# Mutating an antibody Fv against a DUF4326 domain-containing protein

The starting design is an antibody Fv that meets its target, a DUF4326 domain-containing protein, mainly through its VH loops. All structures and binding outcomes here are computed predictions, with no experiment behind them.

Target sequence: MTAVVNKHTHIKTPNDTYIGRGGKWGNPFVIGKDGDRNEVVRKYRCMITANDKLLADIHELKGRNLVCFCAPKLCHGDILKELADRS

Starting design: VH: QVQLVQSGAEVKKPGASVKVSCKASGYSFDYQFFHWVRQAPGQGLEWMGRILTGIGETKYAPRLQDRVTMTRDTSTSTVYMELSSLRSEDTAVYYCARDDYDDEESDGPMLYWGQGTTVTVSS VL: DVVMTQSPLSLPVTLGQPASISCKSSQSLQLWPNWHMLNWFQQRPGQSPRRLIYKASNLDSGVPDRFSGSGSGTDFTLKISRVEAEDVGVYYCMQSNGEGDTFGQGTRLEIK

Backbone model:
């Protein structure tokens, strides 16, 4: 089961994948600048579902702990988890 | 406040190796990108590579990938850069720098910089 | 590899006058997920580099508002509305596309 975990509270495991900014899966949209949290997450969904290269790699996330700054708040990790679990 | 304190100056002969340390303090060490950037005398900045702490994943500049190794030690909050097979053109100041992606309000590469470490390679 | 080209490489400026530095990248489009990243750094004589601007136009905390960044695509500009003595140094643009970072050659700003 793919999980979204917060880097500040999560105990590290070998099954961790970083999804924060600066990395491959990072969210380029910023709350406040690109909308509120709901708008930013919606923009991320639109962007990633149109990106065939990233979608081809989405299976790499399946069953992993997706490490972010934002959990348990709604974030781009929830989109990645949804897509990975369907892959 | 995040602070990056680097190890002291090194004088090396051609063919040797050097290992520079960068100790981070102030905030969380894991899941941060640390970069190494060097500057030869009178020259511009050259990106050498980066390490993602916590996981240990690295990315190196293609021109250096055969000679550079970046590592970290979580217990001491320290990242390392080792450069082997030194040549005179490796004489430079070596900087470590850290991204500020740790804070959702701050967002960008290389906000925090170490003081620099001078490495001199001479016969 | 992405090549970053700055102009001018040497910029003598009269105190109190504006300054403008151009930075051009060899890639014409930024690709997701590396949506950005054009940054500007200042290096004063004898000091470590200091980030001034991230994401092309965002001014870092503590940076005077006479500094501004603009541009998109492959063309970016750093402006100083009124140059002061403490602005002497070398300015670098840098891109971060996820495949490795690349600095421009640097622009030396001097007061004439």

Numbering is sequential along each chain. VH Y31 lies against target K7, K12, Y18 and V67, while VH D30 forms a salt bridge with that same K12. VH F33, L52 and I55 gather around target Y18, and VH Y101 rests on target R21 and G22. VL W32 and W35 reach target M47 and P28, respectively. Each variant is compared with the baseline, the best design so far.

## VH Y31W

What happens when this CDR-H1 tyrosine becomes tryptophan? With VH Y31W, predicted binding is stronger, and the variant becomes the baseline. Both rings touch target K7, K12, Y18 and V67, so the broader indole probably covers the same patch more fully. Elsewhere, VH E104 meets target F69 and VH I55 leaves target Y18.

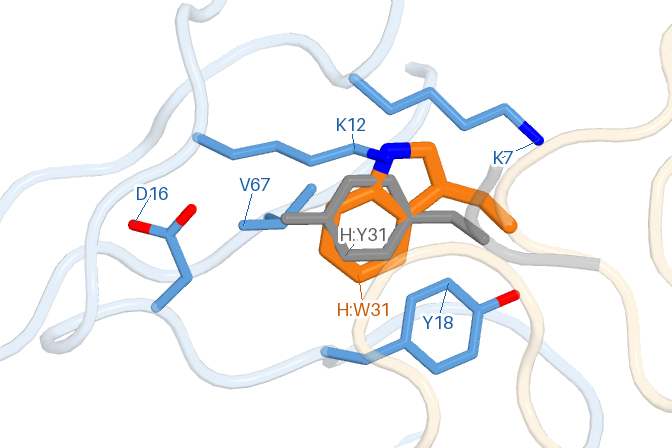
VH Y31W is shown with the old side chain gray, the new one orange, and target K7, K12, Y18 and V67 blue. Dashes in these pictures mark polar contacts in a single prediction; some don't hold up in repeat predictions, and the text doesn't count them.

## VH G54D/Y101D

How do aspartates fare in CDR-H2 and CDR-H3? VH G54D/Y101D leaves computed binding about level and is not kept. VH D54 trades glycine's backbone hydrogen bond to target K12 for packing and a salt bridge. VH D101 loses the ring's contact with target R21 and G22, while VH D102 gains hydrogen bonds to target Y18 and R21. Gains and losses may cancel.

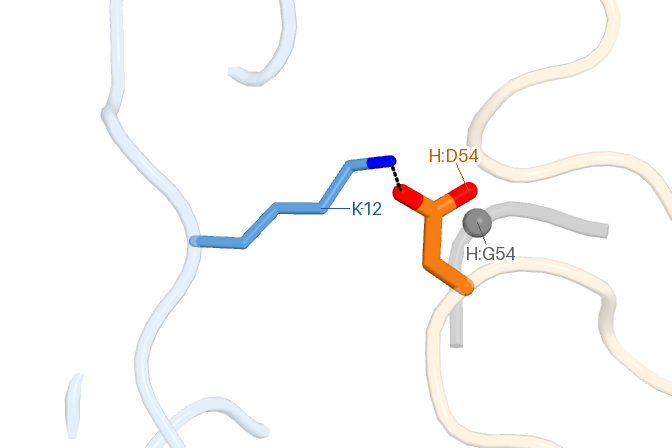
VH G54D is shown beside target K12.

## VH Y101H

What does a smaller ring do here? VH Y101H makes little difference to predicted binding, so the baseline stands. Histidine rests on target R21 and G22 as tyrosine does, and its added hydrogen bond to the R21 backbone brings no evident benefit.

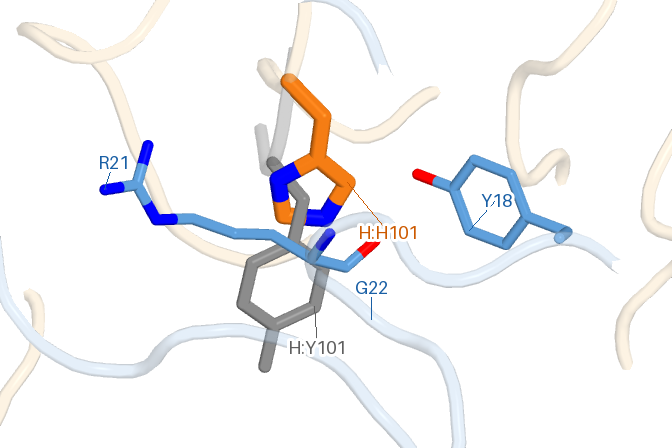
VH Y101H appears with target Y18, R21 and G22.

## VH W31M and VL K55Q

What follows from methionine in CDR-H1 and glutamine in CDR-L2? Computed binding goes down with VH W31M/VL K55Q. Methionine keeps target K7 and Y18 but loses K12 and V67, and glutamine drops the lysine's hydrogen bond to the target P28 backbone. Either loss could be responsible.

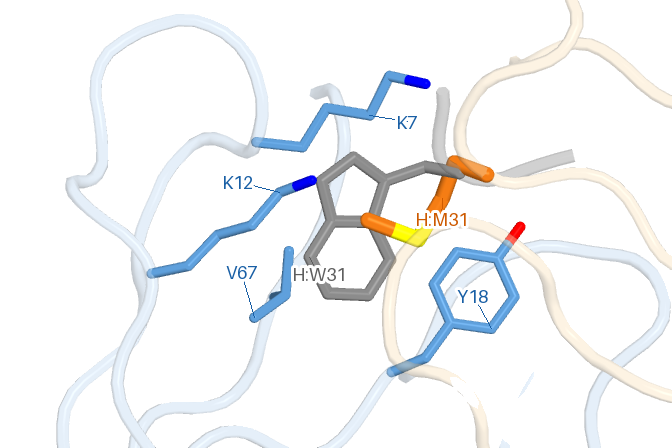
VH W31M is shown among target K7, K12, Y18 and V67.

## VH L52Y

How does tyrosine compare with this CDR-H2 leucine? VH L52Y is predicted to destabilize the complex severely. Leucine sits against target Y18, and a longer, rigid side chain may not fit there. The variant cannot be placed reliably on the target, so crowding is only an inference.

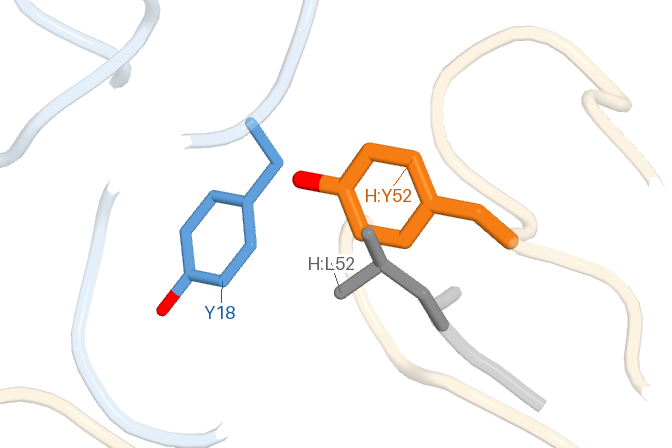
VH L52Y is drawn with target Y18.

## VH G54Y

What if this glycine acquires a ring? Predicted binding is weaker with VH G54Y. Tyrosine touches target K12 and hydrogen bonds to target D16, but the backbone bond to K12 disappears, as does VH W31's contact with that lysine. The ring seems to disturb more than it adds.

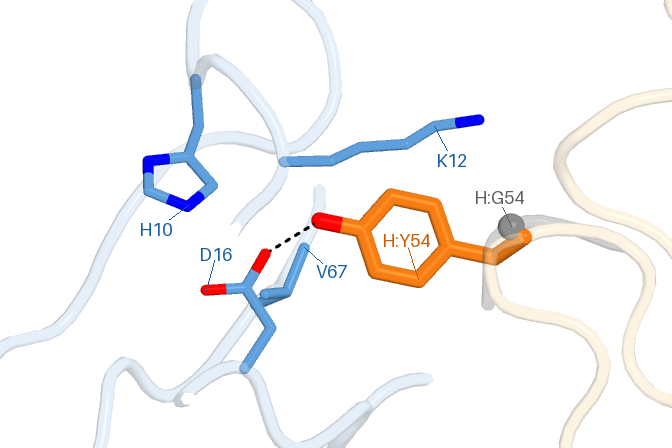
VH G54Y appears with target H10, K12, D16 and V67.

## VL G98Y

What does the same substitution do in CDR-L3? With VL G98Y, computed binding goes up sharply, and the mutation joins VH Y31W in the baseline. Glycine has no lasting target contact here, whereas tyrosine lies against target K24. The ring plausibly buries part of the lysine's hydrocarbon stem, outweighing a lost contact between VH E104 and target F69.

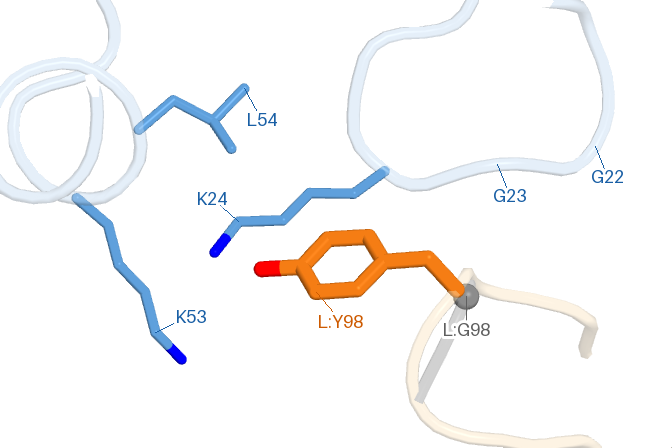
VL G98Y is shown with target G22, G23, K24 and K53.

## VH L52H

Can histidine stand in for leucine? VH L52H makes predicted binding weaker. Both residues touch target Y18, so the contacts alone do not explain the drop. Together with the tyrosine variant, it suggests a preference for a compact, nonpolar side chain.

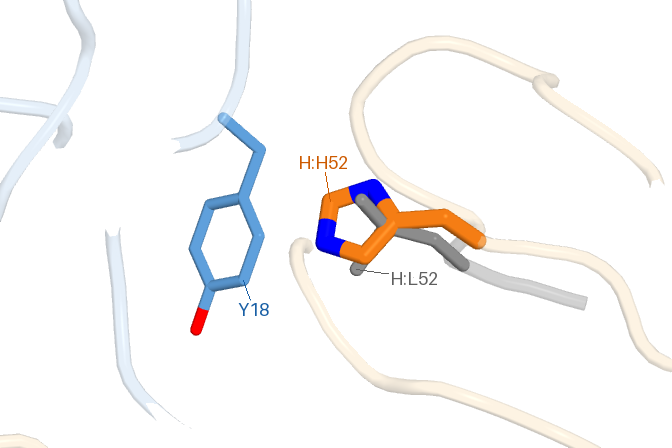
VH L52H is shown beside target Y18.

## VH G54W

How does tryptophan fare in place of the CDR-H2 glycine? Computed binding goes down steeply with VH G54W. The indole leans on target K12, but as with tyrosine, that lysine loses both the backbone hydrogen bond and its contact with VH W31.

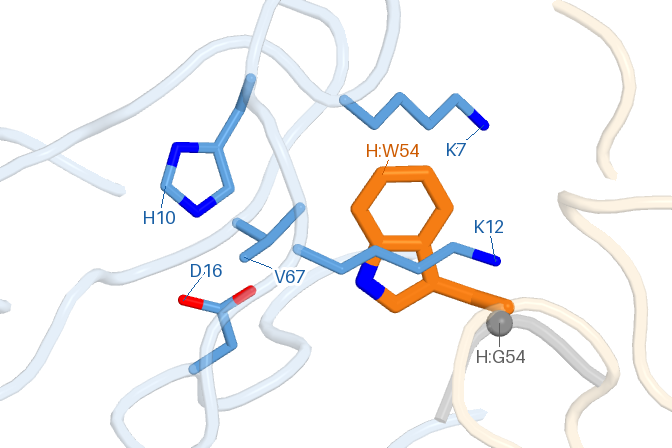
VH G54W appears with target K7, H10, K12, D16 and V67.

## VH D102E

Does lengthening this CDR-H3 acid matter? Predicted binding holds about steady with VH D102E, which is not kept. Aspartate only grazes target R21, while glutamate makes a backbone hydrogen bond to target K7. VH E104 also gains a salt bridge to target R37. The cost of stripping water from polar groups may offset such additions.

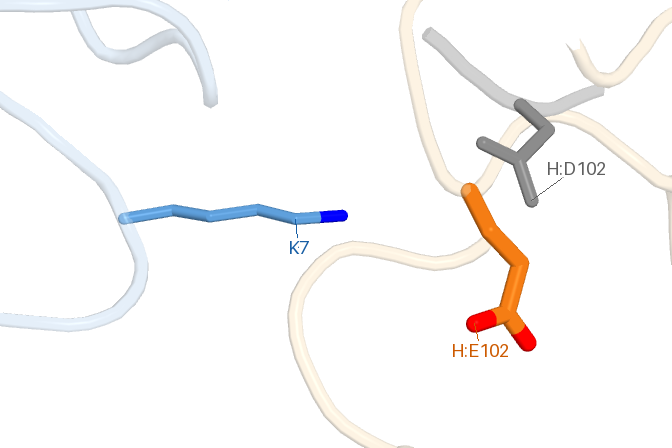
VH D102E is drawn with target K7.

## VH D30R/R50M

What comes of adding one arginine and removing another? VH D30R/R50M is predicted to destabilize the complex greatly, and no dependable arrangement emerges. In the baseline, VH D30 pairs with target K12, and VH R50 brushes target G22. Repulsion from the lysine is a plausible cause, but neither mutation is tested alone.

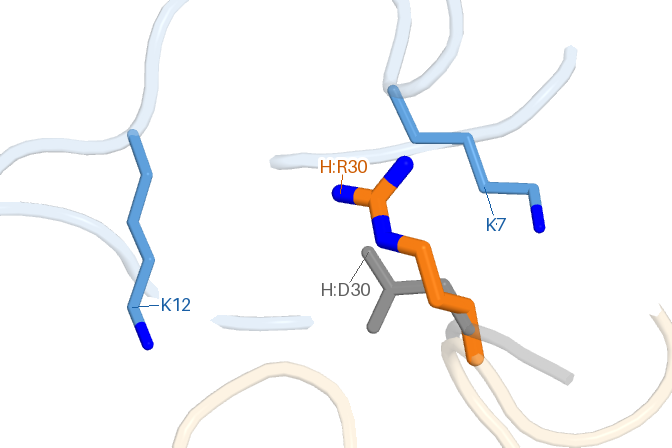
VH D30R is shown with target K7 and K12.

## VL W32D/Y98D

What if aspartates replace two VL aromatics? Predicted binding is much weaker with VL W32D/Y98D. VL W32 covers target F29, C46 and M47, whereas aspartate scarcely reaches M47. VL D98 still touches target K24, though without a ring. Lost nonpolar surface probably matters, but each position's share is unknown.

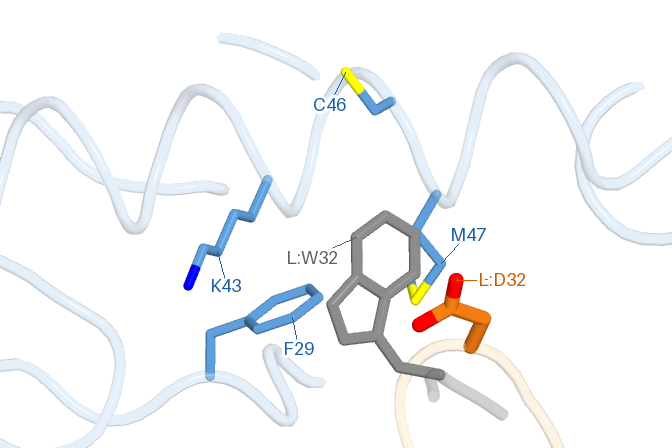
VL W32D appears with target F29, K43, C46 and M47.

## VL W32Y/W35M

How do tyrosine and methionine compare with the CDR-L1 tryptophans? VL W32Y/W35M is predicted to stabilize the complex, and both mutations enter the baseline. VL Y32 keeps target F29 and M47 while giving up C46, and VL M35 holds target P28 and adds F29. The smaller pair may fit this hydrophobic patch more closely. VH E104 may also contribute, as it now engages target R21, R37 and F69.

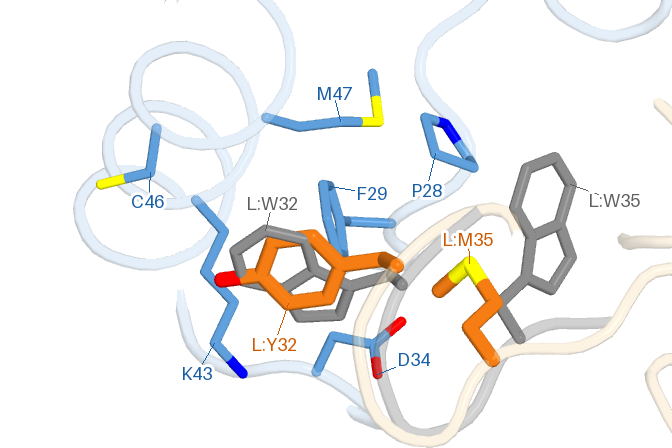
VL W32Y/W35M is shown with target P28, F29, C46 and M47.

## VH D107I

What does a nonpolar residue do in place of this aspartate? Computed binding goes down with VH D107I. Aspartate touches target V30, but isoleucine, though chemically suited to valine, finds no steady partner. VH S106 loses its backbone bond to target R21 and VH D103 picks up target H8 and F69, suggesting that the loop rearranges.

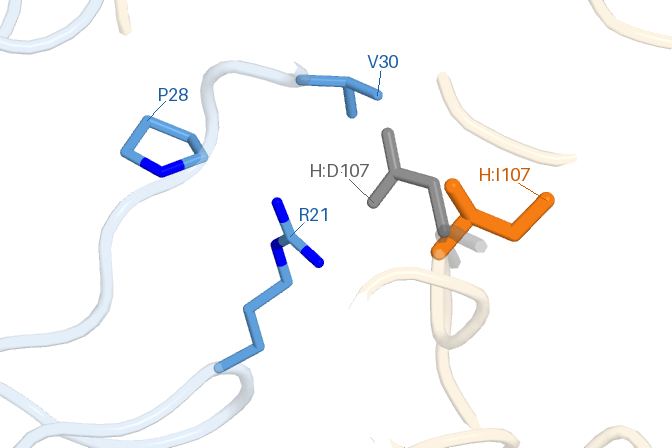
VH D107I is drawn with target R21, P28 and V30.

## VH E104D/S106G

What happens when two CDR-H3 side chains shrink? VH E104D/S106G leaves predicted binding essentially unchanged, and the baseline stays. VH D104 keeps target F69 but loses R21, I31 and the R37 salt bridge. VH G106 retains serine's backbone bond to target R21. New contacts, VH D103 with target F69 and VL Y32 with target K43, may compensate.

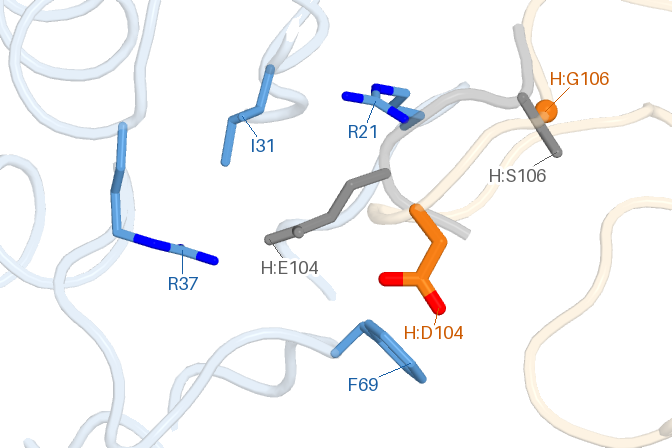
VH E104D/S106G appears with target R21, I31, R37 and F69.

## VH G54W alongside VL W32Y/W35M

Does this tryptophan behave differently on the current baseline? Predicted binding is again weaker with VH G54W, though less markedly. The backbone bond to target K12 survives and the indole reaches target V67, yet VH D30 and W31 both lose K12. Every aromatic tried at VH 54 separates VH W31 from that lysine, which may be the shared cause.

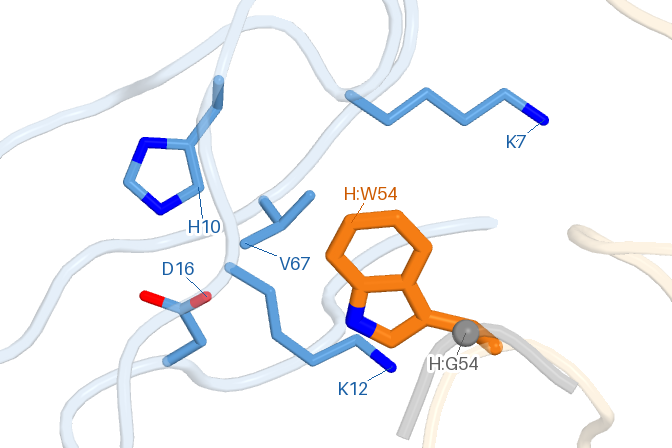
VH G54W is shown among target K7, H10, K12, D16 and V67.

## VL Y32F/N58D

What is the effect of removing a hydroxyl and adding a charge? VL Y32F/N58D is predicted to destabilize the complex. Phenylalanine keeps target F29 and M47, and aspartate turns a glancing contact with target K33 into a salt bridge, so the local contacts offer no clear reason. Farther away, VH R50 loses its hydrogen bond to the target G22 backbone.

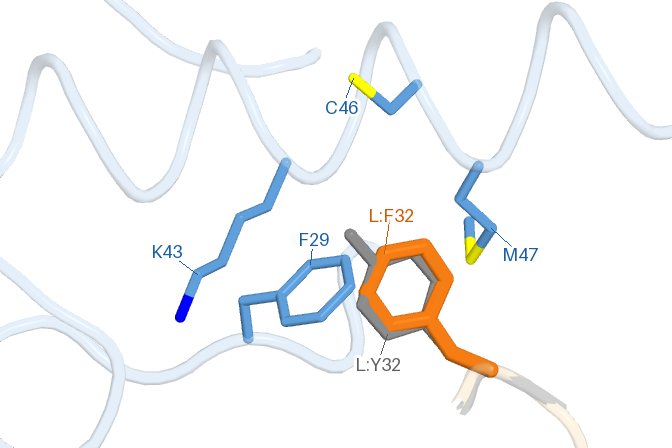
VL Y32F is drawn with target F29, K43, C46 and M47.

## VL N58Q

Does a longer amide make a difference here? Computed binding hardly moves with VL N58Q, and the baseline is retained. Glutamine, like asparagine, only skims target K33.

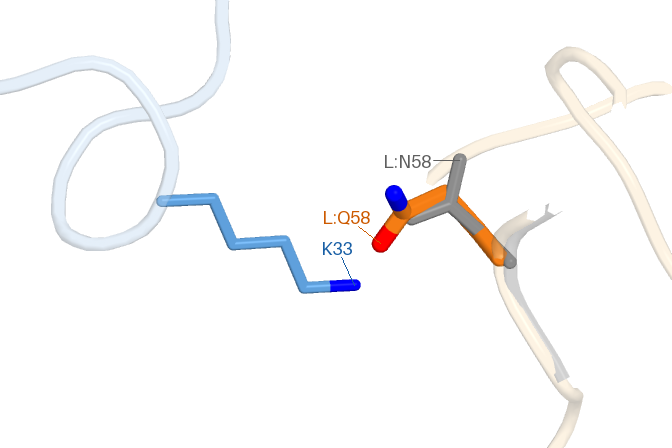
VL N58Q is shown beside target K33.

## VH Y31W with VL W32Y/W35M/G98Y

The best design overall carries these four mutations, and its predicted binding is much stronger than that of the start, with a confidently modelled interface.

Final design: VH: QVQLVQSGAEVKKPGASVKVSCKASGYSFDWQFFHWVRQAPGQGLEWMGRILTGIGETKYAPRLQDRVTMTRDTSTSTVYMELSSLRSEDTAVYYCARDDYDDEESDGPMLYWGQGTTVTVSS VL: DVVMTQSPLSLPVTLGQPASISCKSSQSLQLYPNMHMLNWFQQRPGQSPRRLIYKASNLDSGVPDRFSGSGSGTDFTLKISRVEAEDVGVYYCMQSNYEGDTFGQGTRLEIK

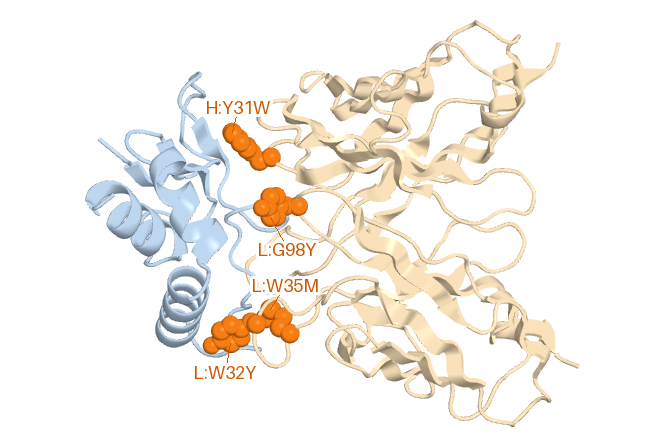
The whole final complex is shown with the target pale blue, the binder pale orange, and side chains that differ from the start as orange spheres.

## What this target wants

The predictions favor aromatic rings against the target's lysines: tryptophan at VH 31 on target K7, K12, Y18 and V67, and tyrosine at VL 98 on target G23 and K24. Around VH W31, they favor leucine at VH 52, glycine at VH 54 and probably aspartate at VH 30. The hydrophobic patch of target P28, F29 and M47 suits VL Y32 and M35 as a pair. CDR-H3, lying along target R21, tolerates several substitutions, though aspartate is preferred to isoleucine at VH 107.

The predictions argue against rings at VH 52 or 54 and, from paired mutations only, against arginine at VH 30 or acids at VL 32 and 98. An extra salt bridge or hydrogen bond does not reliably raise computed binding, so each new contact should be weighed against those it displaces.